Side-chain changes in a minibinder against a Lactobacillales pseudouridine synthase

The binder covers a long, varied surface of this pseudouridine synthase from Lactobacillales. Charged residues near the target's N-terminus lie at one end, a stretch rich in lysine and histidine follows, and beyond it is a patch of proline, isoleucine and phenylalanine side chains edged by arginine. The binder is a 79-residue protein with three helices.

Target sequence: MAQLERLQKRIAQAGVASRRKAEEMIVNGQVKVNGKIITKLGKKVSSDDIVYVDNKKINEESFEYYLLNKPAGYVSSNRSYPNQPSVIELIKTKTRIFSVGRLDQDTTGVLLLTNDGELTQKLTHPKHRIKRTYAAWVKGIVNEDELEQLTKPIRFDGEIYFPQAARILKVDQKRQESLIEITIAEGKNHEIKKILDFIGHPVIKLNRDMFDGITIGNLKKGQYRALSEQEVEKIKR

Starting binder sequence: SEYERIKREHDERAAEYERVKRELAELMDRLAQAMSPGGSKRQRYRNAVDTPEFQELLARYEEAGERSYEAMLAYLAAQ

The two are predicted to dock like this:
């Protein structure tokens, strides 16, 4: 039984472009299937079809899934620049991959990378409520009332946030700093930093300890590994 | 085409979800400002969350989220 897929999905899986960019390429007449220019987005192809993009034959890629212990200094973008190195440079593969969600340049910890666009959209959709847990060193000593605020909606800087849970892991009385564990269920830009700023305890250092049940284990900062089949099955559920 | 209709609905449902979120945030501001100035700013915002008006709009926000997620799943399935 021949497996059919959308032409733009085939182009994206070949590592040529994102699905959105592939759609533009199709509409613009840059794509040929079996010698014919195709401009309709409804076209489906099988493994037997020969696809060209800009007169270059493309190859289908298998799915890859990586866990990175993201170091500070790297951005979660699909492109790398000299003064803004990207996390994608840390993964040695020929496949076009992208991060599942984002971590800020100075944030460290669990980051997934893949070429599986469907999984990425599912895991990053706000309604799906994928849990993320962070450890944050913050300025000041956090009290009980402030911890309680981190379990209720927060209105800040034109946004509304829905933090789920928080607890104190450590207190450094000498430095007047606290280590706070905090759990959120969405991936808004700078969310942890903004909600901790709101309660009066700016973040000094931030690490993501867990994303959708995936933790770092023994990986050191900057190291990566492939996800196990069990881990992939878990996050696809 | 059927695909183009599904893609358009996905985009529209996502935009509606974001629009309702903005309404929720604006309502929270309005409710907190309408409360007595004798309380702290943080306490007024916490109290706004407990109002029936906020809870009703929050429920609509959750419904818009469900619709957006379902439209995304349909879009992924059509590819």
């Amino acid at each position: 039984m021949a497996q059919l897929e959308r032409l733009q999905k085939r182009i994206a899986q070949a590592g040529v472009a994102s699905r959105r960019k592939a759609e533009e390429m199709i509409v613009n007449g840059q794509v040929k299937v079996n010698g014919k220019i195709i401009t309709k987005l409804g076209k489906k192809v099988s493994s037997d079809d020969i696809v060209y993009v800009d007169n270059k034959k493309i190859n289908e890629e298998s799915f890859e899934y990586y866990l990175l212990n993201k170091p500070a200094g790297y951005v979660s973008s699909n492109r790398s620049y000299p003064n803004q190195p990207s996390v994608i440079e840390l993964i040695k593969t020929k496949t076009r991959i992208f991060s599942v969600g984002r971590l800020d340049q100075d944030t460290t910890g669990v980051l997934l990378l893949t070429n599986d666009g469907e999984l990425t959209q599912k895991l990053t959709h706000p309604k799906h409520r994928i849990k993320r847990t962070y450890a944050a060193w913050v300025k000041g000593i956090v009290n009980e009332d402030e911890l309680e605020q981190l379990t209720k909606p927060i209105r800040f800087d034109g946004e509304i946030y829905f933090p789920q849970a928080a607890r104190i892991l450590k207190v450094d009385q000498k430095r007047q700093e606290s280590l706070i564990e905090i759990t959120i269920a969405e991936g808004k830009n700078h969310e942890i930093k903004k909600i901790l700023d709101f309660i009066g305890h700016p973040v000094i250092k931030l690490n993501r300890d867990m994303f959708d049940g995936i933790t770092i284990g023994n990986l050191k900062k900057g190291q990566y590994r492939a996800l196990s089949e069990q881990e992939v099955e878990k996050i696809k559920r | 085409s059927e695909y183009e209709r599904i893609k358009r609905e996905h985009d529209e449902r996502a935009a509606e979800y974001e629009r309702v979120k903005r309404e929720l945030a604006e309502l929270m501001d309005r409710l907190a400002q309408a409360m007595s100035p004798g309380g702290s700013k943080r306490q007024r915002y916490r109290n706004a969350v407990d109002t029936p008006e906020f809870q009703e709009l929050l429920a609509r926000y959750e419904e818009a989220g469900e619709r957006s997620y379902e439209a995304m799943l349909a879009y992924l399935a059509a590819q």

All structures here are computer models, and the effects on binding are predicted from those models without any measurement. Each candidate is made from, and compared with, the best design so far, called the parent. Changes are always in the binder.

The first candidate combines Tyr3Arg and Asp29Glu in helix 1. Tyr3 rests against the target's Arg6 and hydrogen-bonds to Glu23, while Asp29 forms a salt bridge with Arg155. In this mutant, predicted target binding is greatly diminished, and no reliable pose emerges. An arginine beside the target's Arg6 may be repelled, but the longer acid at position 29 could also contribute.

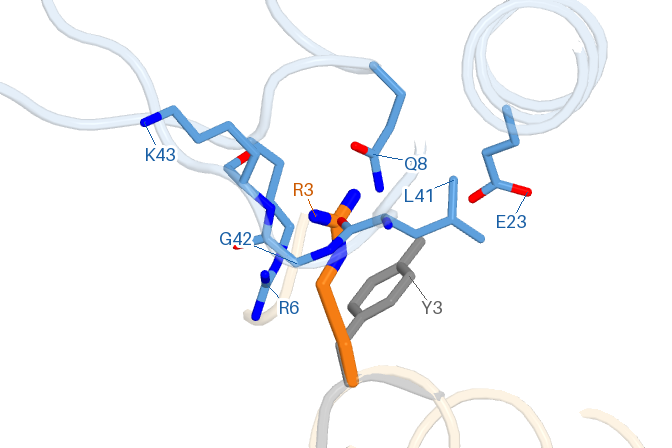
Tyr3Arg laid onto the parent's pose near target Arg6, Gln8 and Glu23, with the old side chain gray, the new one orange and target residues blue. Each close-up shows one of several predicted models, with close polar atoms joined by dashes; the description keeps to bonds found in a majority of the models.

Arg42Leu, in helix 2, replaces an arginine that lies against the target's Phe198 and Ile199 and hydrogen-bonds to their backbone. If this change is made, binding is likely to be comparable. Leucine contacts the target's Gln149 and Phe198, so either the hydrogen bonds add little or the new packing offsets their loss. The parent stays.

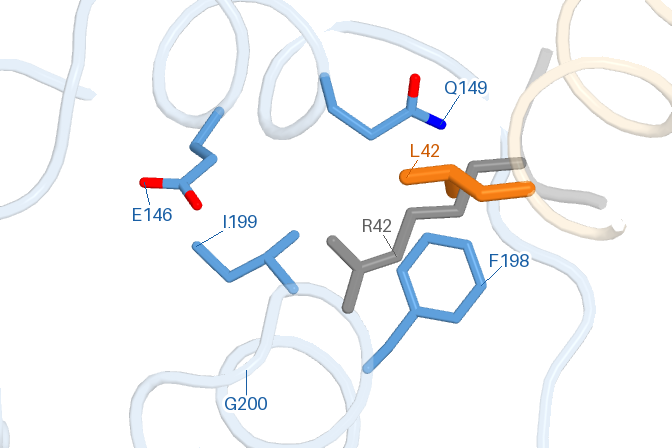
Arg42Leu with target Gln149, Phe198 and Ile199.

Phe54Gly removes a helix 3 ring that sits on the target's Ile160. For this variant, the interface is predicted to bind far worse, and the model cannot place the binder with confidence. Glycine offers no hydrophobic side chain and is a poor helix former, so both the contact and the binder's own fold may suffer.

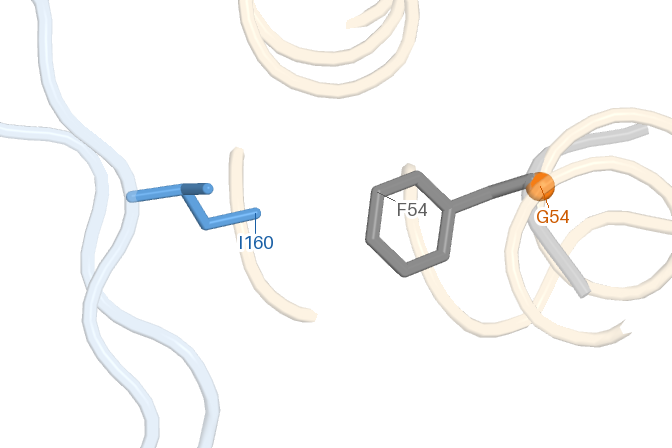
Phe54Gly laid onto the parent's pose beside target Ile160.

Leu76Arg alters a residue late in helix 3 that leans on the target's Glu118 and Lys122. Predicted binding after this change deteriorates sharply, leaving no dependable pose. Although arginine could in principle pair with the glutamate, it also brings positive charge toward the lysine and gives up leucine's compact nonpolar surface, which may matter more.

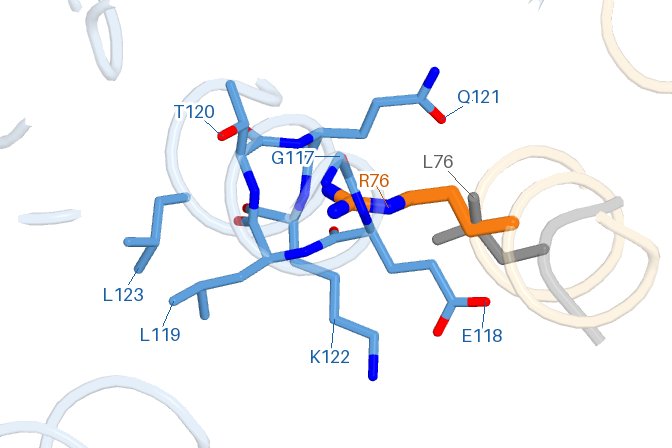
Leu76Arg laid onto the parent's pose near target Glu118 and Lys122.

Leu24Arg changes a helix 1 leucine that nestles against the target's Ile160 and Phe162. Applied to this binder, it is predicted to be highly detrimental, and the binder's placement becomes uncertain. The likely cause is a charge pushed against hydrophobic side chains, where it would shed water without finding a partner.

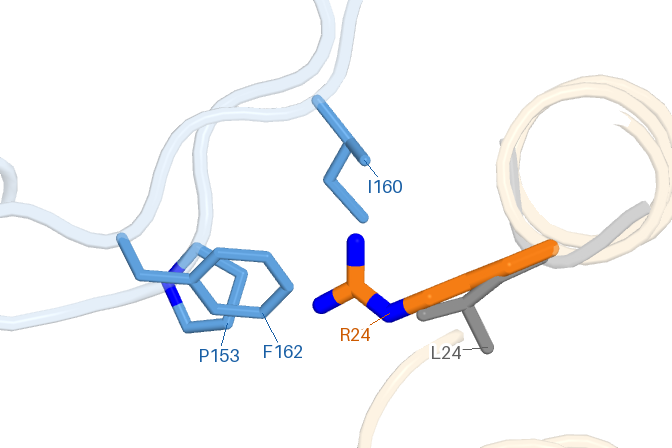
Leu24Arg laid onto the parent's pose with target Pro153, Ile160 and Phe162.

Arg42Tyr, Val49Ile and Glu62Lys come together. Arg42 holds the target's Phe198 and Ile199, Val49 in helix 2 touches Pro153, and Glu62 in helix 3 pairs with Arg129. The mutant's predicted binding is diminished, with no trustworthy pose to inspect. Turning a salt bridge into a meeting of positive charges is a plausible cause, though either bulkier residue might also fit badly. The starting design is still the parent.

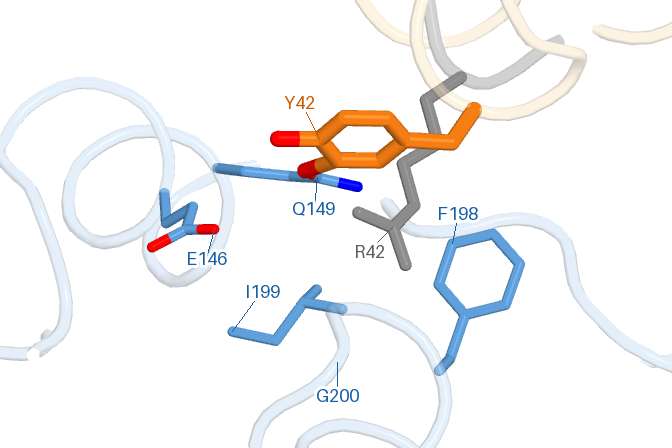
Arg42Tyr with target Gln149, Phe198 and Ile199.

Arg42Ser and Tyr45Gln put smaller, neutral polar residues on helix 2, where Arg42 meets the target's Phe198 and Ile199 and Tyr45 lies against Arg155. If both are made, binding is likely to be better. Ser42 hydrogen-bonds to the target's Gln149, Gln45 hydrogen-bonds to the backbone of Arg155, and both touch Phe198, as the binder's Lys41 now does. Less bulk may let the helix seat more snugly, although the two effects cannot be separated. This candidate becomes the parent.

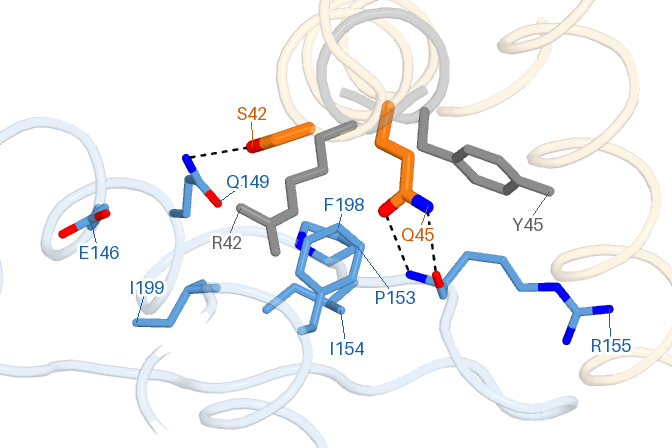
Arg42Ser and Tyr45Gln with target Gln149, Arg155 and Phe198.

Gly65Ser adds a small side chain in helix 3, where glycine only grazes the target's His125 and Lys127. For this variant, the interface is predicted to bind far better. Ser65 hydrogen-bonds to the target's Arg129 through both its backbone and its side chain. Elsewhere, binder Lys21 gains contact with target Phe162 but loses its salt bridge to Glu159, and binder Arg46 reaches Asp145. The hydroxyl probably anchors the arginine while taking little room, and replacing glycine may also steady the helix. The change is carried forward.

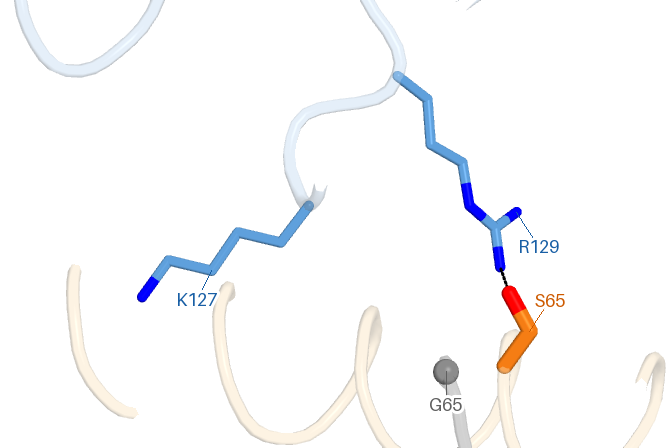
Gly65Ser with target Lys127 and Arg129.

Ala25Leu and Met72Phe enlarge residues in helices 1 and 3. Ala25 lies against the target's Arg155 and Ile160, and Met72 against Lys127 and His128. Predicted binding after these changes deteriorates. Leu25 keeps the same neighbours, but Phe72 sits on the target's His125 and the binder shifts, with its Lys21 and Leu24 losing hold of Phe162. Added bulk at either site may lever the binder off the hydrophobic patch.

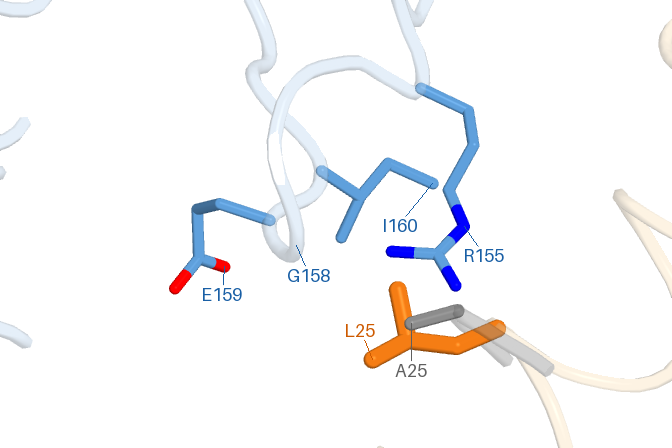
Ala25Leu with target Arg155 and Ile160.

Gln45Arg is paired with Ser65Gly. Gln45 bonds to the backbone of the target's Arg155 and touches Phe198, while Ser65 holds Arg129. Together these changes are predicted to be strongly detrimental, and no convincing pose remains. Reverting position 65 undoes a large predicted gain, and an arginine beside the target's Arg155 may add repulsion.

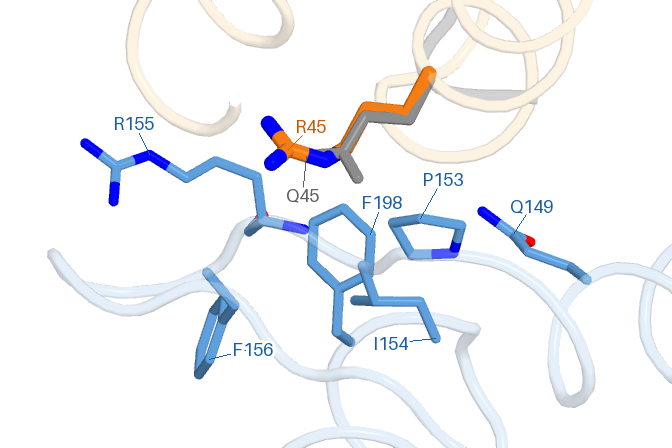
Gln45Arg laid onto the parent's pose near target Arg155 and Phe198.

His10Leu, Met28Arg and Asp29Glu all fall in helix 1. His10 just brushes the target's Lys127, Met28 lies on Pro153 and Arg155, and Asp29 pairs with Arg155. This mutant's predicted binding is much diminished, and its position on the target is unresolved. Arg28 would put positive charge beside the target's Arg155. However, Asp29Glu is shared with the first candidate and cannot be cleared, nor can His10Leu.

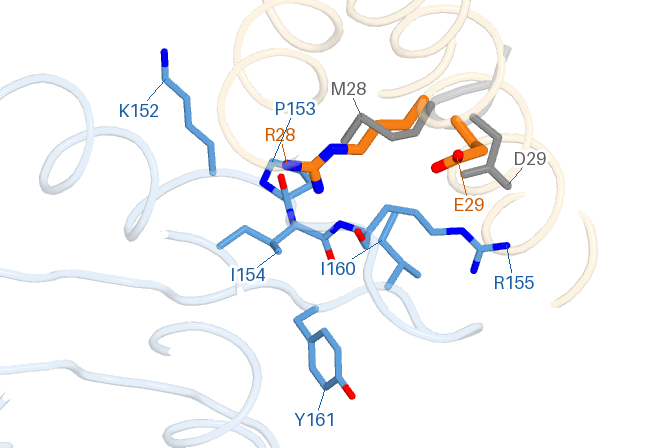
Met28Arg and Asp29Glu laid onto the parent's pose near target Pro153, Arg155 and Ile160.

Lys7Arg, Asp50Lys and Met72Leu alter one residue in each helix. Lys7 hardly reaches the target's Glu23, Asp50 forms a salt bridge with Lys152, and Met72 rests on Lys127 and His128. If all three are made, binding is likely to be better. Arg7 forms a salt bridge with the target's Glu23 despite the nearby Arg20, Leu72 keeps methionine's contacts, and Lys50 has no lasting partner. The new ion pair or the less flexible leucine may outweigh the lost bridge, but neither is tested alone. This is the new parent.

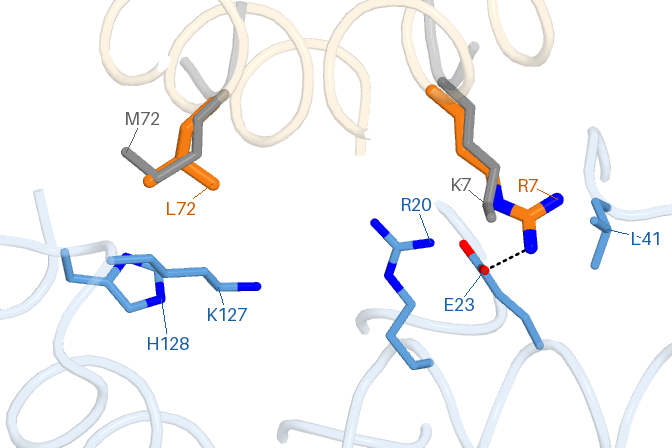
Met72Leu and Lys7Arg with target Arg20, Glu23, Lys127 and His128.

The next candidate carries Tyr3Arg, Lys21Leu and Arg46Lys. Tyr3 lies on the target's Arg6 and hydrogen-bonds to Gln8 and Glu23. Lys21 covers Ile160 and Phe162 and pairs with Glu186, and Arg46 touches Asp145 and hydrogen-bonds to Gln149. For this variant, the interface is predicted to bind far worse. Arg3 makes no steady contact, Leu21 retains only the target's Phe162, and Lys46 merely rests on Gln149. The binder shifts and its Ser65 releases Arg129, so the decline probably reflects several lost polar links.

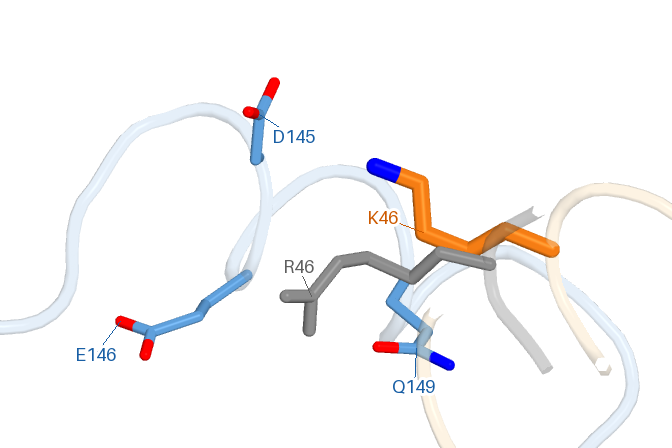
Arg46Lys with target Asp145, Glu146 and Gln149.

Gln79Phe replaces the binder's last residue, which lies against the target's Arg19. Predicted binding after this change remains comparable. The ring finds no stable partner, while binder Ser42 regains a side-chain hydrogen bond to the target's Gln149. The terminal side chain seems to contribute little, and the parent is retained.

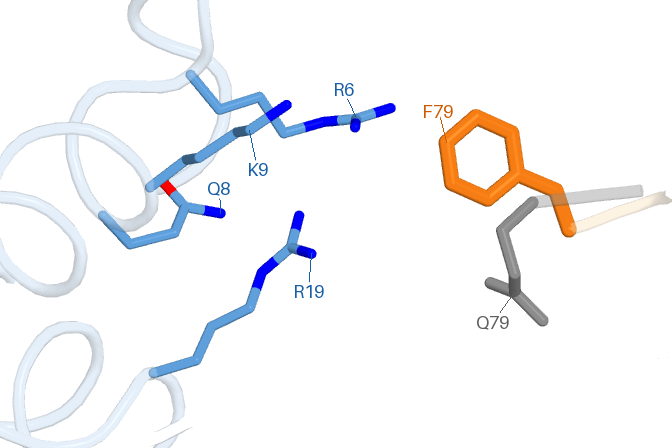
Gln79Phe with target Arg6, Gln8 and Arg19.

Arg46Val and Gln79Arg replace the arginine that engages the target's Asp145 and Gln149 and the glutamine beside Arg19. Applied together, they are predicted to be detrimental. Val46 touches the target's Gln149 without a hydrogen bond, and Arg79 only skims Glu118. Since position 79 tolerates phenylalanine, the loss of Arg46 is the likelier cause, although a new positive charge near the target's Arg19 could also hurt.

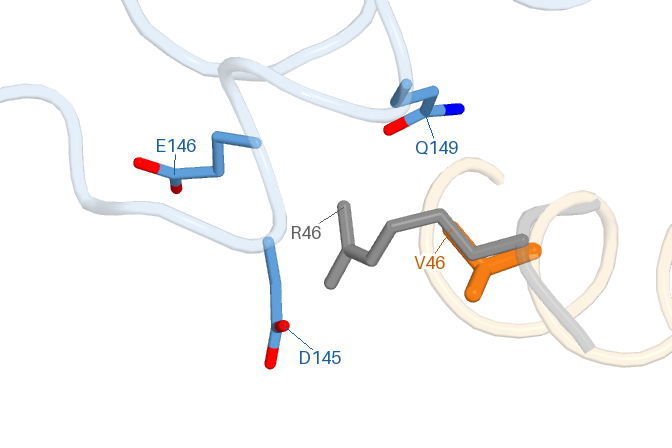
Arg46Val with target Asp145, Glu146 and Gln149.

Tyr75Ala trims a helix 3 tyrosine that hydrogen-bonds to the target's Glu23. In this mutant, predicted binding is preserved. Alanine makes no persistent contact, so the bond appears dispensable, perhaps because the binder's Tyr3 and Arg7 already engage that glutamate. The parent is unchanged.

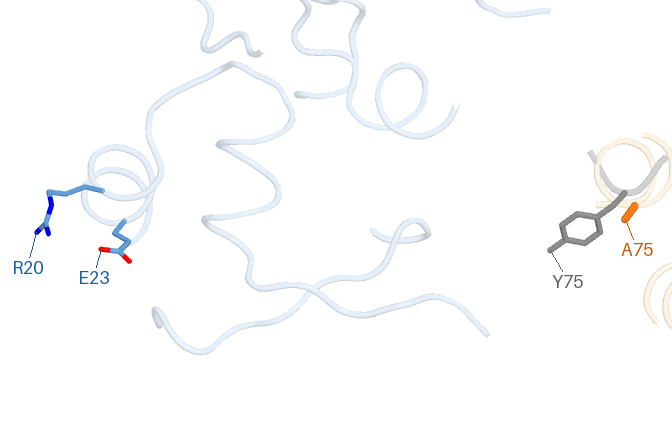
Tyr75Ala with target Arg20 and Glu23.

Arg46Tyr and Ser65Ile replace the arginine at the target's Asp145 and Gln149 and the serine bonded to Arg129. If both are made, binding is likely to be far poorer. Tyr46 lies on the target's Lys152, Ile65 meets Pro126 and Lys127, and binder Lys21 and Leu24 lose contact with Phe162. Isoleucine has no hydroxyl for Arg129, and either substitution may disturb the fit, so the new packing apparently fails to repay what is lost.

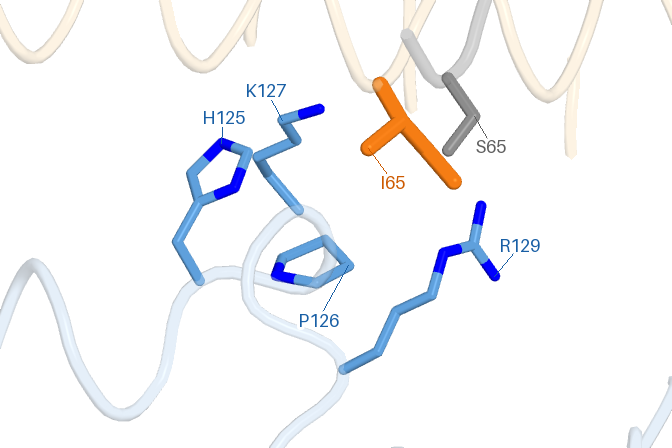
Ser65Ile with target His125, Pro126, Lys127 and Arg129.

The best design overall carries Lys7Arg, Arg42Ser, Tyr45Gln, Asp50Lys, Gly65Ser and Met72Leu. It is predicted to bind far better than the starting design, and its interface is modelled with confidence.

Final binder sequence: SEYERIRREHDERAAEYERVKRELAELMDRLAQAMSPGGSKSQRQRNAVKTPEFQELLARYEEASERSYEALLAYLAAQ

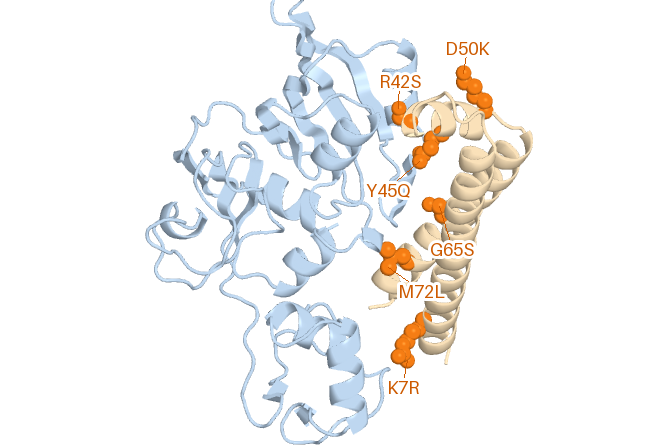
The final complex, with the target pale blue, the binder pale orange and the side chains that differ from the start as orange spheres.

The predictions favor a binder that keeps hydrophobic side chains on the target's Pro153, Ile160 and Phe162 and surrounds them with well-placed polar contacts. Single changes support leucine at binder position 24, phenylalanine at 54 and, further along helix 3, leucine at 76, although that residue has no steady target contact in the final model. The clearest gain comes from serine at 65, a small hydrogen-bonding partner for the target's Arg129.

Evidence from combined changes is less certain. It favors serine at 42 and glutamine at 45 near the target's Phe198 and Arg155, with Arg46 reaching Asp145 and Gln149. It also supports keeping the binder's Met28 and Asp29 at Arg155, Lys21 toward Glu186, Tyr3 and Arg7 at Glu23, and leucine at 72 against Lys127 and His128. Positions 75 and 79 look the most tolerant.

The models argue against arginine at 24 or 76 and glycine at 54. More tentatively, they disfavor new positive charge facing the target's Arg6, Arg129 or Arg155, and added bulk at binder positions 25, 65 or 72, where new contacts come with a weaker hold on the hydrophobic patch.